# Side-chain swaps in an antibody Fv against a FeoA domain

The binder, an antibody Fv, covered a surface of a FeoA domain from Bacillota made up of helical segments, a strand and adjoining loops. Aliphatic and aromatic side chains lay there alongside arginines and a glutamate. All structures and binding outcomes described here came from computation, and none was measured.

Target sequence: MNVAQAKVGVSYIVNKINLTGALERRLEMLGMTSGVKLEVLNKKNHGAVILKVRGTRFAVGREIAEAIEIGGNKDE

Starting heavy and light chains: VH: EVQLQESGAELMKPGASVKISCKATGYTFTSFFIEWIKQRPGHSLEWIGEINPKTGKTYYNEKVKGKVTFTADASSNTAYMQLSSLTSEDSAVYYCARLLFDSAYWGQGTTLTVSS VL: DIELTQSPATLSVTPGDSVSLSCRASQSVGSVLHWYQQKSHESPRLLIKYASSRASGIPSRFSGSGSGTDFTLSINSVETEDFGVYFCQQIYGDVITFGGGTKLDIK

Structure prediction before any mutation:
């Protein structure tokens, strides 16, 4: 599944990021790499998703959210 | 509050080198790229490249390769851009910036004038 | 590199007019396109993120639309504070690029 399909208030494990170039390296800079926990804080109209990774909150648009594969959700 | 403070204006002669600084406050310096952008008078913004302040890894626009060198000092929360072999084409305002998917923070700009 | 072509280069309007500014990408950037405003002697200010989402504090008279290669920034009822230069920017490709800008002038 991907971040666009994720449920608000649930934490997931990043499986794969299907992006290249500047988008990929910006996500990696924020600590979003395979095996890292992310928390879905909110979803907005138009498909934007508000995430928290390693204490940093940021929003990604629909296309970026669809490119972040997640799984192994451990809702704690 | 995120702030990027650049060093002051520079007046340089052709052939010299200059180092522009960008001090970051209000956030964890090593968690975000620092971007460098050039704006010549009457021209648009041109991305020069970026540095990962945690690792020191750099990405340069190929058009400026060999002209610029980026460094970062995590102990002082400061990024640097060095320009070498200055020509009049290097006269511009240089911005440091923190650009992300959903936010942008810009320094105030450093004006570089190269004249003989 | 992904080229961004803005048109028109200059747009002269009277306060109260509604205007549209165009940005065209040389290849698809999806909706990962941002708009900035730059006033004389100032740093750029983020207006619109992801083609259509207003940044914090941006008045509702600013709106953005488009996806893929064709994007539009619209300003309903231009105010005197809106005059300046507008740039589009993409972060989709390996090289971050900006459009050439549209200068919004008072008529």
């Amino acid at each position: 599944m991907n971040v666009a399909q994720a449920k608000v208030g649930v934490s997931y494990i990043v499986n794969k990021i299907n992006l290249t170039g500047a988008l990929e390296r910006r996500l990696e800079m924020l600590g979003m790499t395979s095996g890292v926990k992310l928390e879905v804080l909110n979803k907005k109209n138009h498909g934007a998703v508000i995430l928290k990774v390693r204490g940093t909150r940021f929003a990604v648009g629909r296309e970026i959210a669809e490119a972040i594969e997640i799984g192994g959700n451990k809702d704690e | 509050e995120v702030q990027l403070q650049e060093s002051g204006a520079e007046l340089m002669k052709p052939g010299a080198s200059v180092k522009i600084s960008c001090k970051a406050t209000g956030y964890t310096f090593t968690s975000f790229f620092i971007e460098w952008i050039k704006q010549r008078p009457g021209h648009s913004l041109e991305w020069i490249g970026e540095i990962n302040p945690k690792t020191g890894k750099t990405y340069y626009n190929e058009k400026v390769k060999g002209k610029v060198t980026f460094t970062a000092d995590a102990s002082s929360n400061t990024a640097y851009m060095q320009l070498s072999s200055l020509t009049s084409e290097d006269s511009a305002v240089y911005y440091c910036a923190r650009l992300l998917f959903d936010s942008a923070y810009w320094g105030q700009g450093t004006t570089l004038t190269v004249s003989s | 590199d992904i080229e961004l072509t803005q048109s028109p280069a200059t747009l002269s309007v009277t306060p109260g007019d509604s205007v549209s500014l165009s940005c065209r990408a040389s290849q698809s950037v999806g909706s990962v396109l941002h708009w900035y405003q730059q006033k004389s002697h100032e740093s750029p200010r983020l207006l619109i993120k992801y083609a259509s989402s207003r940044a914090s504090g941006i008045p509702s008279r600013f709106s953005g639309s488009g996806s893929g290669t064709d994007f539009t920034l619209s300003i309903n009822s231009v105010e005197t504070e809106d005059f300046g230069v507008y740039f589009c920017q993409q972060i989709y490709g390996d090289v971050i690029t900006f459009g050439g800008g549209t200068k919004l002038d008072i008529k």

Residues are numbered sequentially along each chain, without an antibody numbering scheme. Binder residues are marked heavy or light, and all others belong to the target. Each step was compared with the current lead, initially the starting design.

## Step 1: heavy p.Phe33Gly

Swapping heavy Phe33 in CDR-H1 for glycine was expected to leave binding about the same. The ring had rested against Arg25, Arg26 and Met29, whereas glycine only grazed Met29. Heavy Glu50 picked up packing on Met29, and heavy Lys54 came near the like-charged Arg54. The ring appeared dispensable, and the current lead was kept.

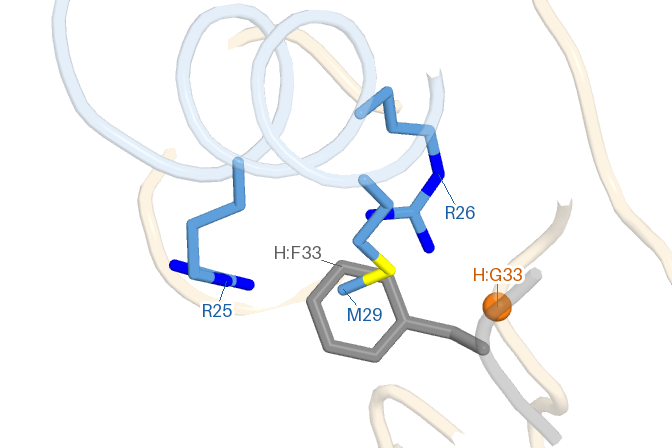
Heavy p.Phe33Gly beside Arg25, Arg26 and Met29, with the old side chain in gray, the new in orange and target residues in blue. Only one of the repeated predictions is pictured each time, with dashes for its possible hydrogen bonds; the discussion ignores those that don't recur across predictions.

## Step 2: heavy p.Phe33Tyr

Tyrosine at the same position was expected neither to help nor to hurt. It packed on Arg25, Arg26 and Met29 as phenylalanine had, and heavy Leu99 gained a backbone hydrogen bond to Arg26. The added hydroxyl found no evident partner, and the swap was not retained.

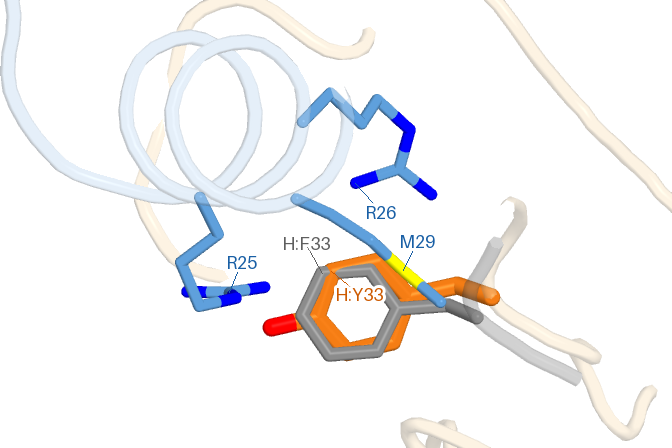
Heavy p.Phe33Tyr with target Arg25, Arg26 and Met29.

## Step 3: light p.Asp94Val

Predicted binding held steady when light Asp94 in CDR-L3 became valine. Both residues hydrogen-bonded to Arg25 through their backbone, which probably explained why the charge could be spared. Elsewhere, heavy Leu99 gained a backbone bond to Arg26, while heavy Asp102 lost its bond to Ala59 and light Tyr50 its packing on Val60. Aspartate stayed.

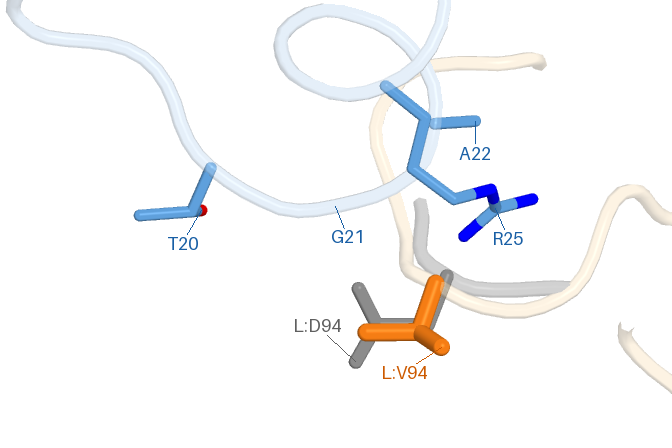
Light p.Asp94Val near target Thr20, Gly21, Ala22 and Arg25.

## Step 4: light p.Tyr92Phe

Removing the hydroxyl from light Tyr92 in CDR-L3 made no expected difference. Either ring lay against Leu23, a nonpolar helix residue with no side-chain use for a hydrogen bond. The current lead kept its tyrosine.

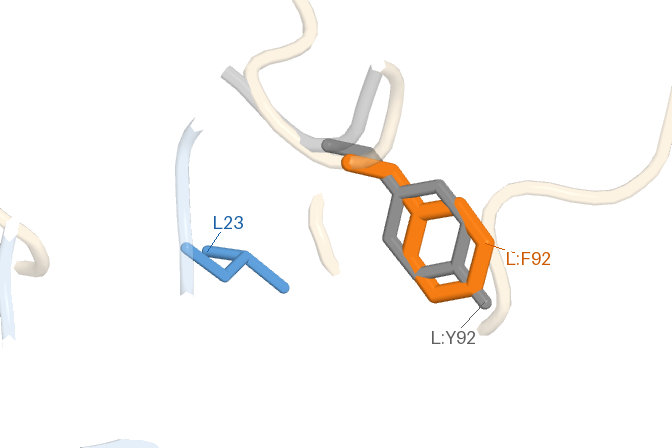
Light p.Tyr92Phe next to target Leu23.

## Step 5: light p.Ile96Glu

Glutamate in place of light Ile96, also in CDR-L3, had a neutral predicted effect. Isoleucine had only brushed Arg26, while glutamate formed a salt bridge with it and packed on Ala22. However, heavy Glu50 lost its own bridge to Arg26, and light Tyr50 lost a bond to the Gly61 backbone. The arginine seemed merely to have traded partners, and the swap was dropped.

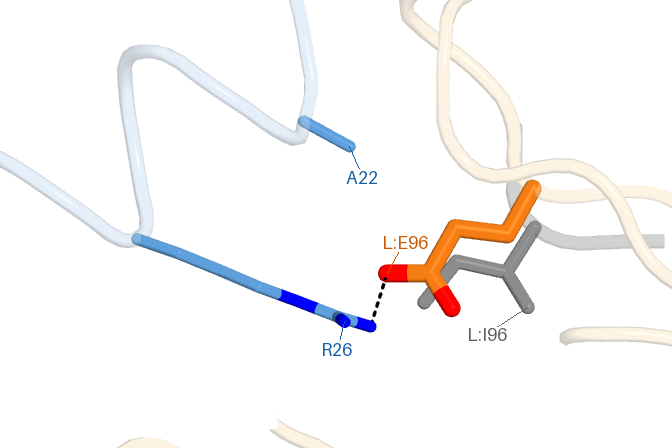
Light p.Ile96Glu with target Ala22 and Arg26.

## Step 6: heavy p.Leu100Val, heavy p.Asp102Tyr and light p.Tyr50Met

Together, these swaps in CDR-H3 and CDR-L2 were expected to hurt binding. The shorter heavy Val100 barely reached Leu30, on which leucine had packed. Heavy Tyr102 lay against Ala48, Ala59 and Val60 but lacked the aspartate's hydrogen bond to the Ala59 backbone.

Light Tyr50 had packed on Val60, Gly61 and Ile64 and bonded to the backbone of Ala59 and Gly61. Methionine only skimmed Gly61 and Ile64. Looser packing and lost hydrogen bonds were both plausible causes, but no single swap could be blamed, and all were discarded.

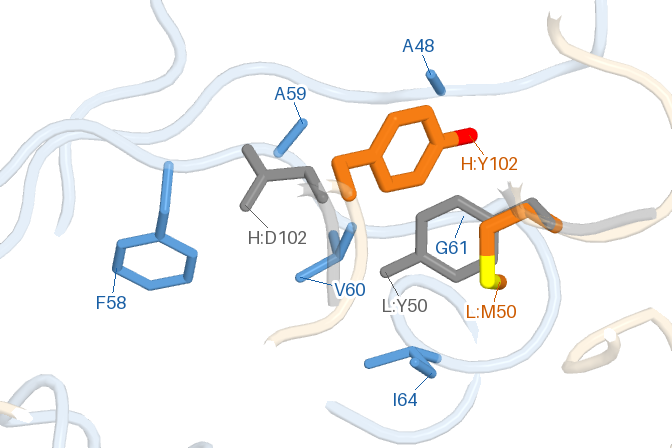
Heavy p.Asp102Tyr and light p.Tyr50Met among target Ala48, Phe58, Ala59, Val60, Gly61 and Ile64.

## Step 7: light p.Gly30Trp

Tryptophan at light position 30 in CDR-L1 was expected to help. Glycine had made only glancing contact with Glu63, whereas the indole spread across Leu19, Glu63 and Ile64. Covering this largely nonpolar patch, where a loop met a helix, probably supplied the gain. Light Asp94 also bonded to the Ala22 backbone and light Ile96 packed on Arg26, although heavy Glu35 lost its salt bridge to Arg26. This design became the current lead.

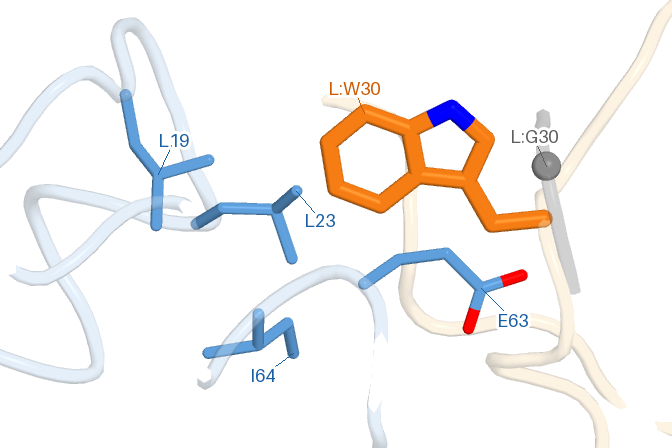
Light p.Gly30Trp with target Leu19, Leu23, Glu63 and Ile64.

## Step 8: light p.Trp30Leu

Exchanging that tryptophan for leucine was expected to hurt. Leucine still packed on Glu63 but no longer on Leu19 or Ile64. Neighboring contacts rearranged and the heavy Glu35 salt bridge returned, without making up the loss. Hydrophobicity alone was apparently insufficient without the reach of the indole, so tryptophan remained.

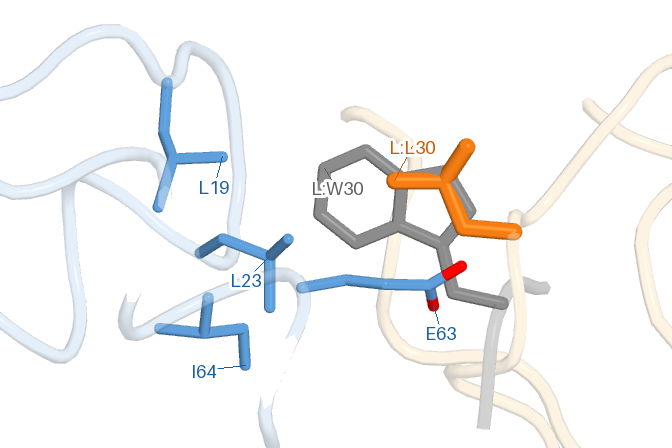
Light p.Trp30Leu with target Leu19, Leu23, Glu63 and Ile64.

## Step 9: heavy p.Ser31Met

Little change in binding was expected from methionine at heavy position 31 in CDR-H1. Serine had grazed Met29 and Leu30, and the longer side chain added only a faint touch on Thr56. The position seemed too peripheral for extra length to yield real packing, and the swap was set aside.

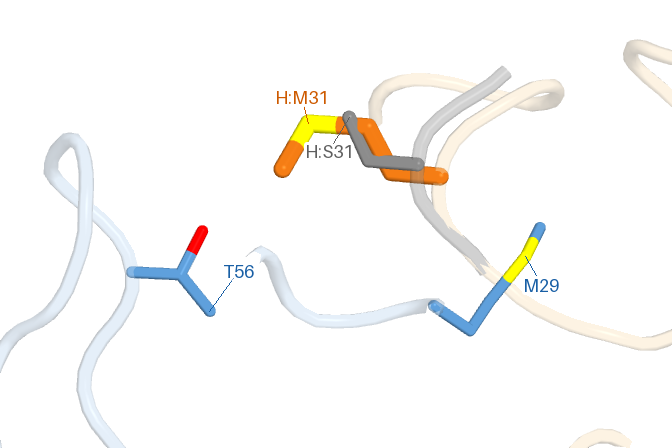
Heavy p.Ser31Met near target Met29 and Thr56.

## Step 10: light p.Ile96Leu

Replacing light Ile96 with leucine left the prediction essentially level. Both isomers packed on Arg26, suggesting that branching mattered little here. Heavy Glu35 regained its bridge to Arg26 and heavy Phe101 packed on Leu30, to no net effect. The current lead stood.

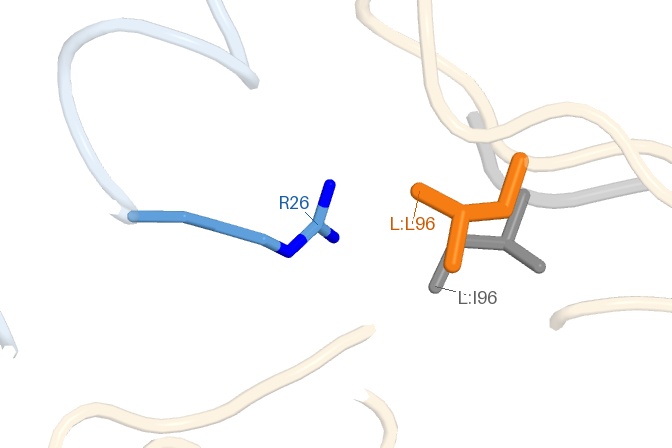
Light p.Ile96Leu against target Arg26.

## Step 11: heavy p.Asn52Asp, heavy p.Ser103Thr and light p.Trp30Gly

This combination was expected to hurt binding severely. In CDR-H2, heavy Asp52 lost the packing that asparagine had made on Met29. Heavy position 103 in CDR-H3 had no stable target contact as either serine or threonine. Light Gly30 gave up the indole's hold on Leu19, Glu63 and Ile64.

Steps 7 and 8 made the missing tryptophan a likely contributor. A new charge beside nonpolar Met29 may have added to the cost, but that swap was not tested alone. None was carried forward.

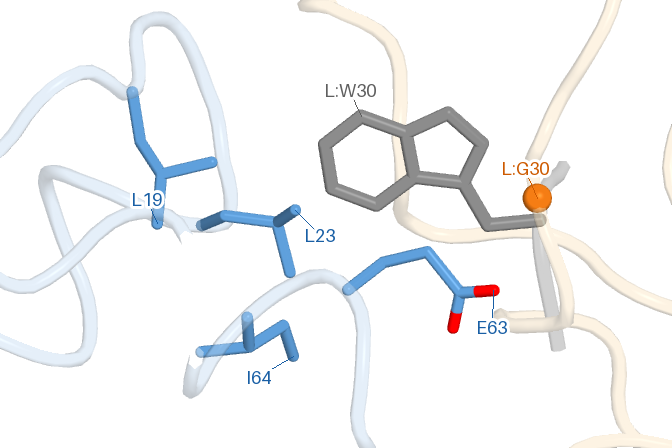
Light p.Trp30Gly with target Leu19, Leu23, Glu63 and Ile64.

## Step 12: light p.Tyr92Asp

Aspartate at light position 92 was expected to hurt, and by a wide margin. It scarcely touched Leu23, where tyrosine had packed. Light Ile91 moved onto Leu23, but hydrogen bonds from light Ser31 to Glu63 and from light Asp94 to Ala22 disappeared. Since phenylalanine had been tolerated, the likely problem was exchanging a ring for a short, charged group beside a leucine. Tyrosine was kept.

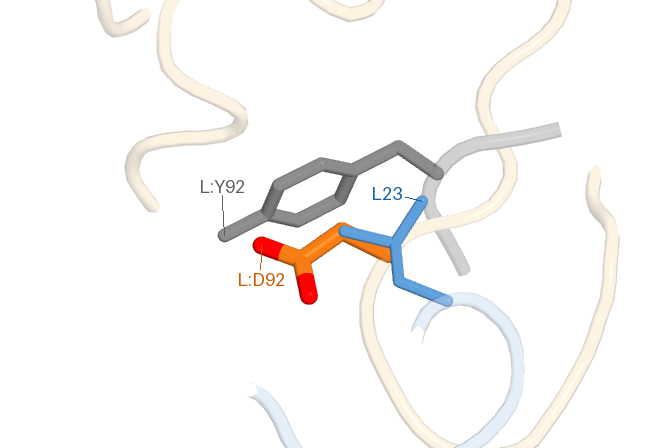
Light p.Tyr92Asp next to target Leu23.

## Step 13: heavy p.Phe101Trp

Enlarging heavy Phe101 in CDR-H3 to tryptophan brought no expected advantage or penalty. Phenylalanine had nestled among Leu23, Arg26, Leu27 and Ile64. Tryptophan kept those contacts, reached Leu30 and Val60, and bonded to the Ala59 backbone. Meanwhile, light Tyr50 lost its packing on Ile64 and light Ile96 on Arg26. The larger ring may have gained contacts partly at its neighbors' expense, and it was not adopted.

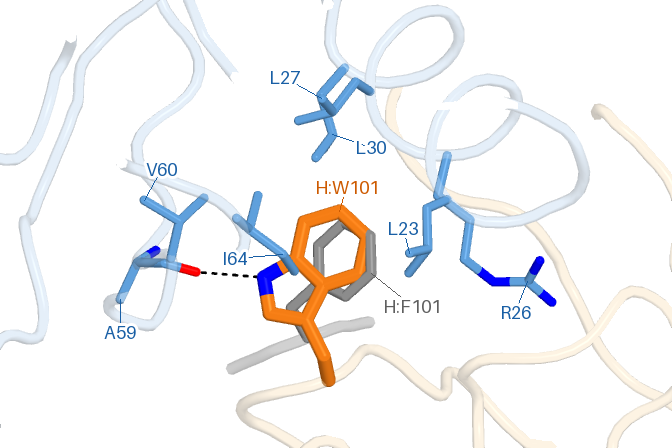
Heavy p.Phe101Trp among target Leu23, Arg26, Leu27, Leu30, Ala59, Val60 and Ile64.

## Step 14: heavy p.Leu99Phe

A swap from leucine to phenylalanine at heavy position 99 in CDR-H3 was expected to help. Leucine had made no lasting target contact, while phenylalanine bonded to Arg26 through its backbone. Heavy Glu35 bridged to Arg26, heavy Phe101 packed on Phe58 and light Ile91 on Leu23, although light Asp94 and Ile96 lost contacts with Ala22 and Arg26, respectively.

The same backbone bond had appeared with leucine in steps that brought no gain, so it did not explain the result. The ring may instead have helped position the loop. This variant took over as the current lead.

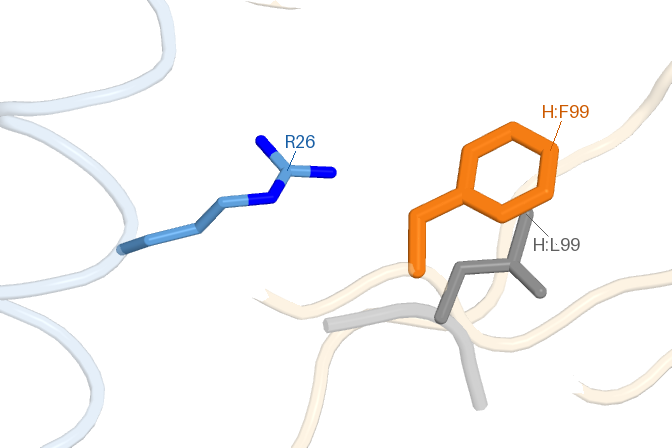
Heavy p.Leu99Phe near target Arg26.

## Step 15: heavy p.Ser31Thr

With threonine at heavy position 31, expected binding was much as before. Like methionine earlier, it only brushed Met29, Leu30 and Thr56, again suggesting a permissive position at the rim. The current lead was unchanged.

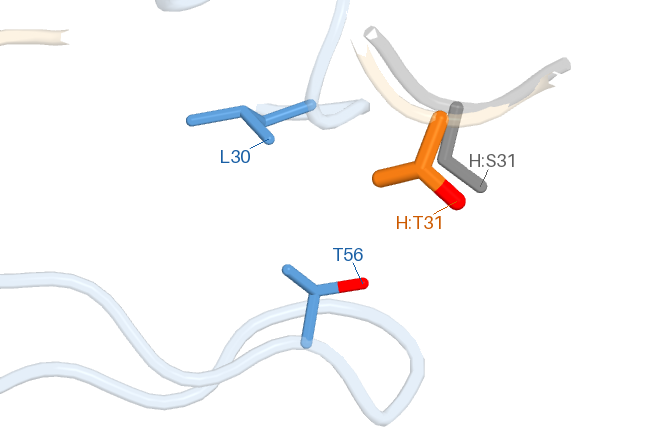
Heavy p.Ser31Thr near target Leu30 and Thr56.

## Step 16: heavy p.Ser31Thr, heavy p.Phe33Leu and light p.Tyr50Phe

Made together, these swaps were expected to help. Heavy Thr31 grazed Met29 and Leu30 as serine had, and heavy Leu33 preserved the packing on Arg25, Arg26 and Met29. Light Phe50 stayed on Val60 but gave up tyrosine's packing on Gly61 and Ile64 and its bond to the Gly61 backbone. Nearby, heavy Leu100 gained packing on Arg26 and heavy Asp102 on Phe58.

Threonine alone had been neutral, which pointed to the other swaps or to the combination. CDR-H3 may have settled more closely, but the contacts gave no clear explanation. The whole set entered the current lead.

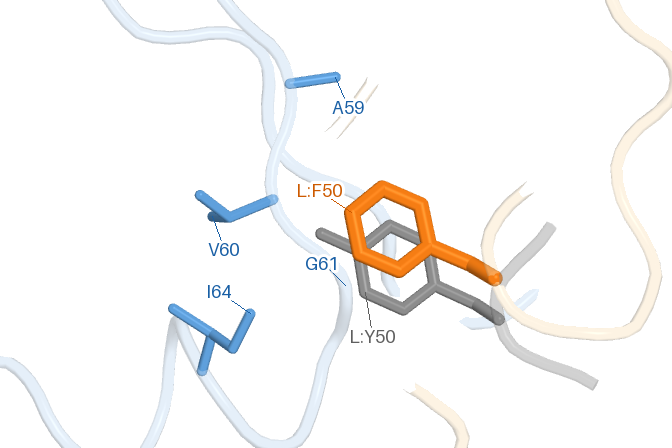
Light p.Tyr50Phe beside target Ala59, Val60, Gly61 and Ile64.

## The resulting design

The design from step 16 was the best overall, with a confidently modelled interface and far better predicted binding than the start. It carried heavy p.Ser31Thr, p.Phe33Leu and p.Leu99Phe, together with light p.Gly30Trp and p.Tyr50Phe.

Final heavy and light chains: VH: EVQLQESGAELMKPGASVKISCKATGYTFTTFLIEWIKQRPGHSLEWIGEINPKTGKTYYNEKVKGKVTFTADASSNTAYMQLSSLTSEDSAVYYCARFLFDSAYWGQGTTLTVSS VL: DIELTQSPATLSVTPGDSVSLSCRASQSVWSVLHWYQQKSHESPRLLIKFASSRASGIPSRFSGSGSGTDFTLSINSVETEDFGVYFCQQIYGDVITFGGGTKLDIK

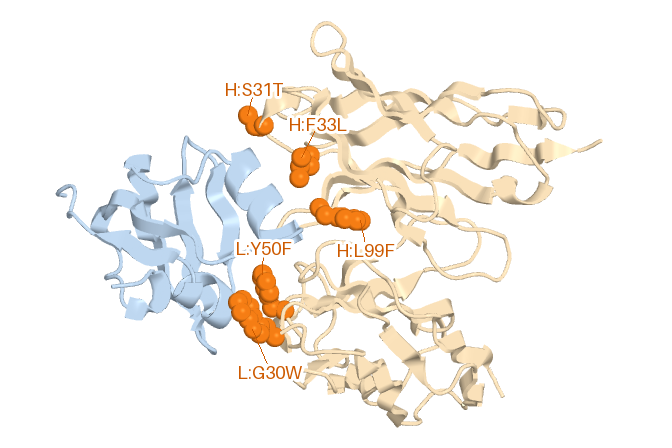
The whole final complex, with the target in pale blue, the binder in pale orange and side chains that differ from the start as orange spheres.

## What the predictions favored at this surface

The predictions favored aromatic side chains over the target's nonpolar patches. Heavy Phe101 sat centrally among Leu23, Leu27, Phe58, Val60 and Ile64, where tryptophan did no better. Light position 30 favored tryptophan, which reached Leu19 and Glu63, and light position 92 accepted tyrosine or phenylalanine. Phenylalanine was preferred to leucine at heavy position 99, probably for an indirect reason.

Around this core, heavy Glu35 and Glu50 paired with Arg26, and heavy Glu50 also with Arg25. Heavy Leu100 covered Leu30, heavy Asp102 bonded to the Ala59 backbone, and light Phe50 rested on Val60, although their individual contributions were not isolated. Heavy positions 31 and 33 and light positions 94 and 96 tolerated the single swaps tried, and another acid near Arg26 added nothing.

The predictions disfavored leucine or glycine at light position 30, aspartate at light position 92, and the combination of heavy Val100, heavy Tyr102 and light Met50. Overall, they favored keeping nonpolar surface covered, while an added salt bridge or hydrogen bond did not reliably improve predicted binding.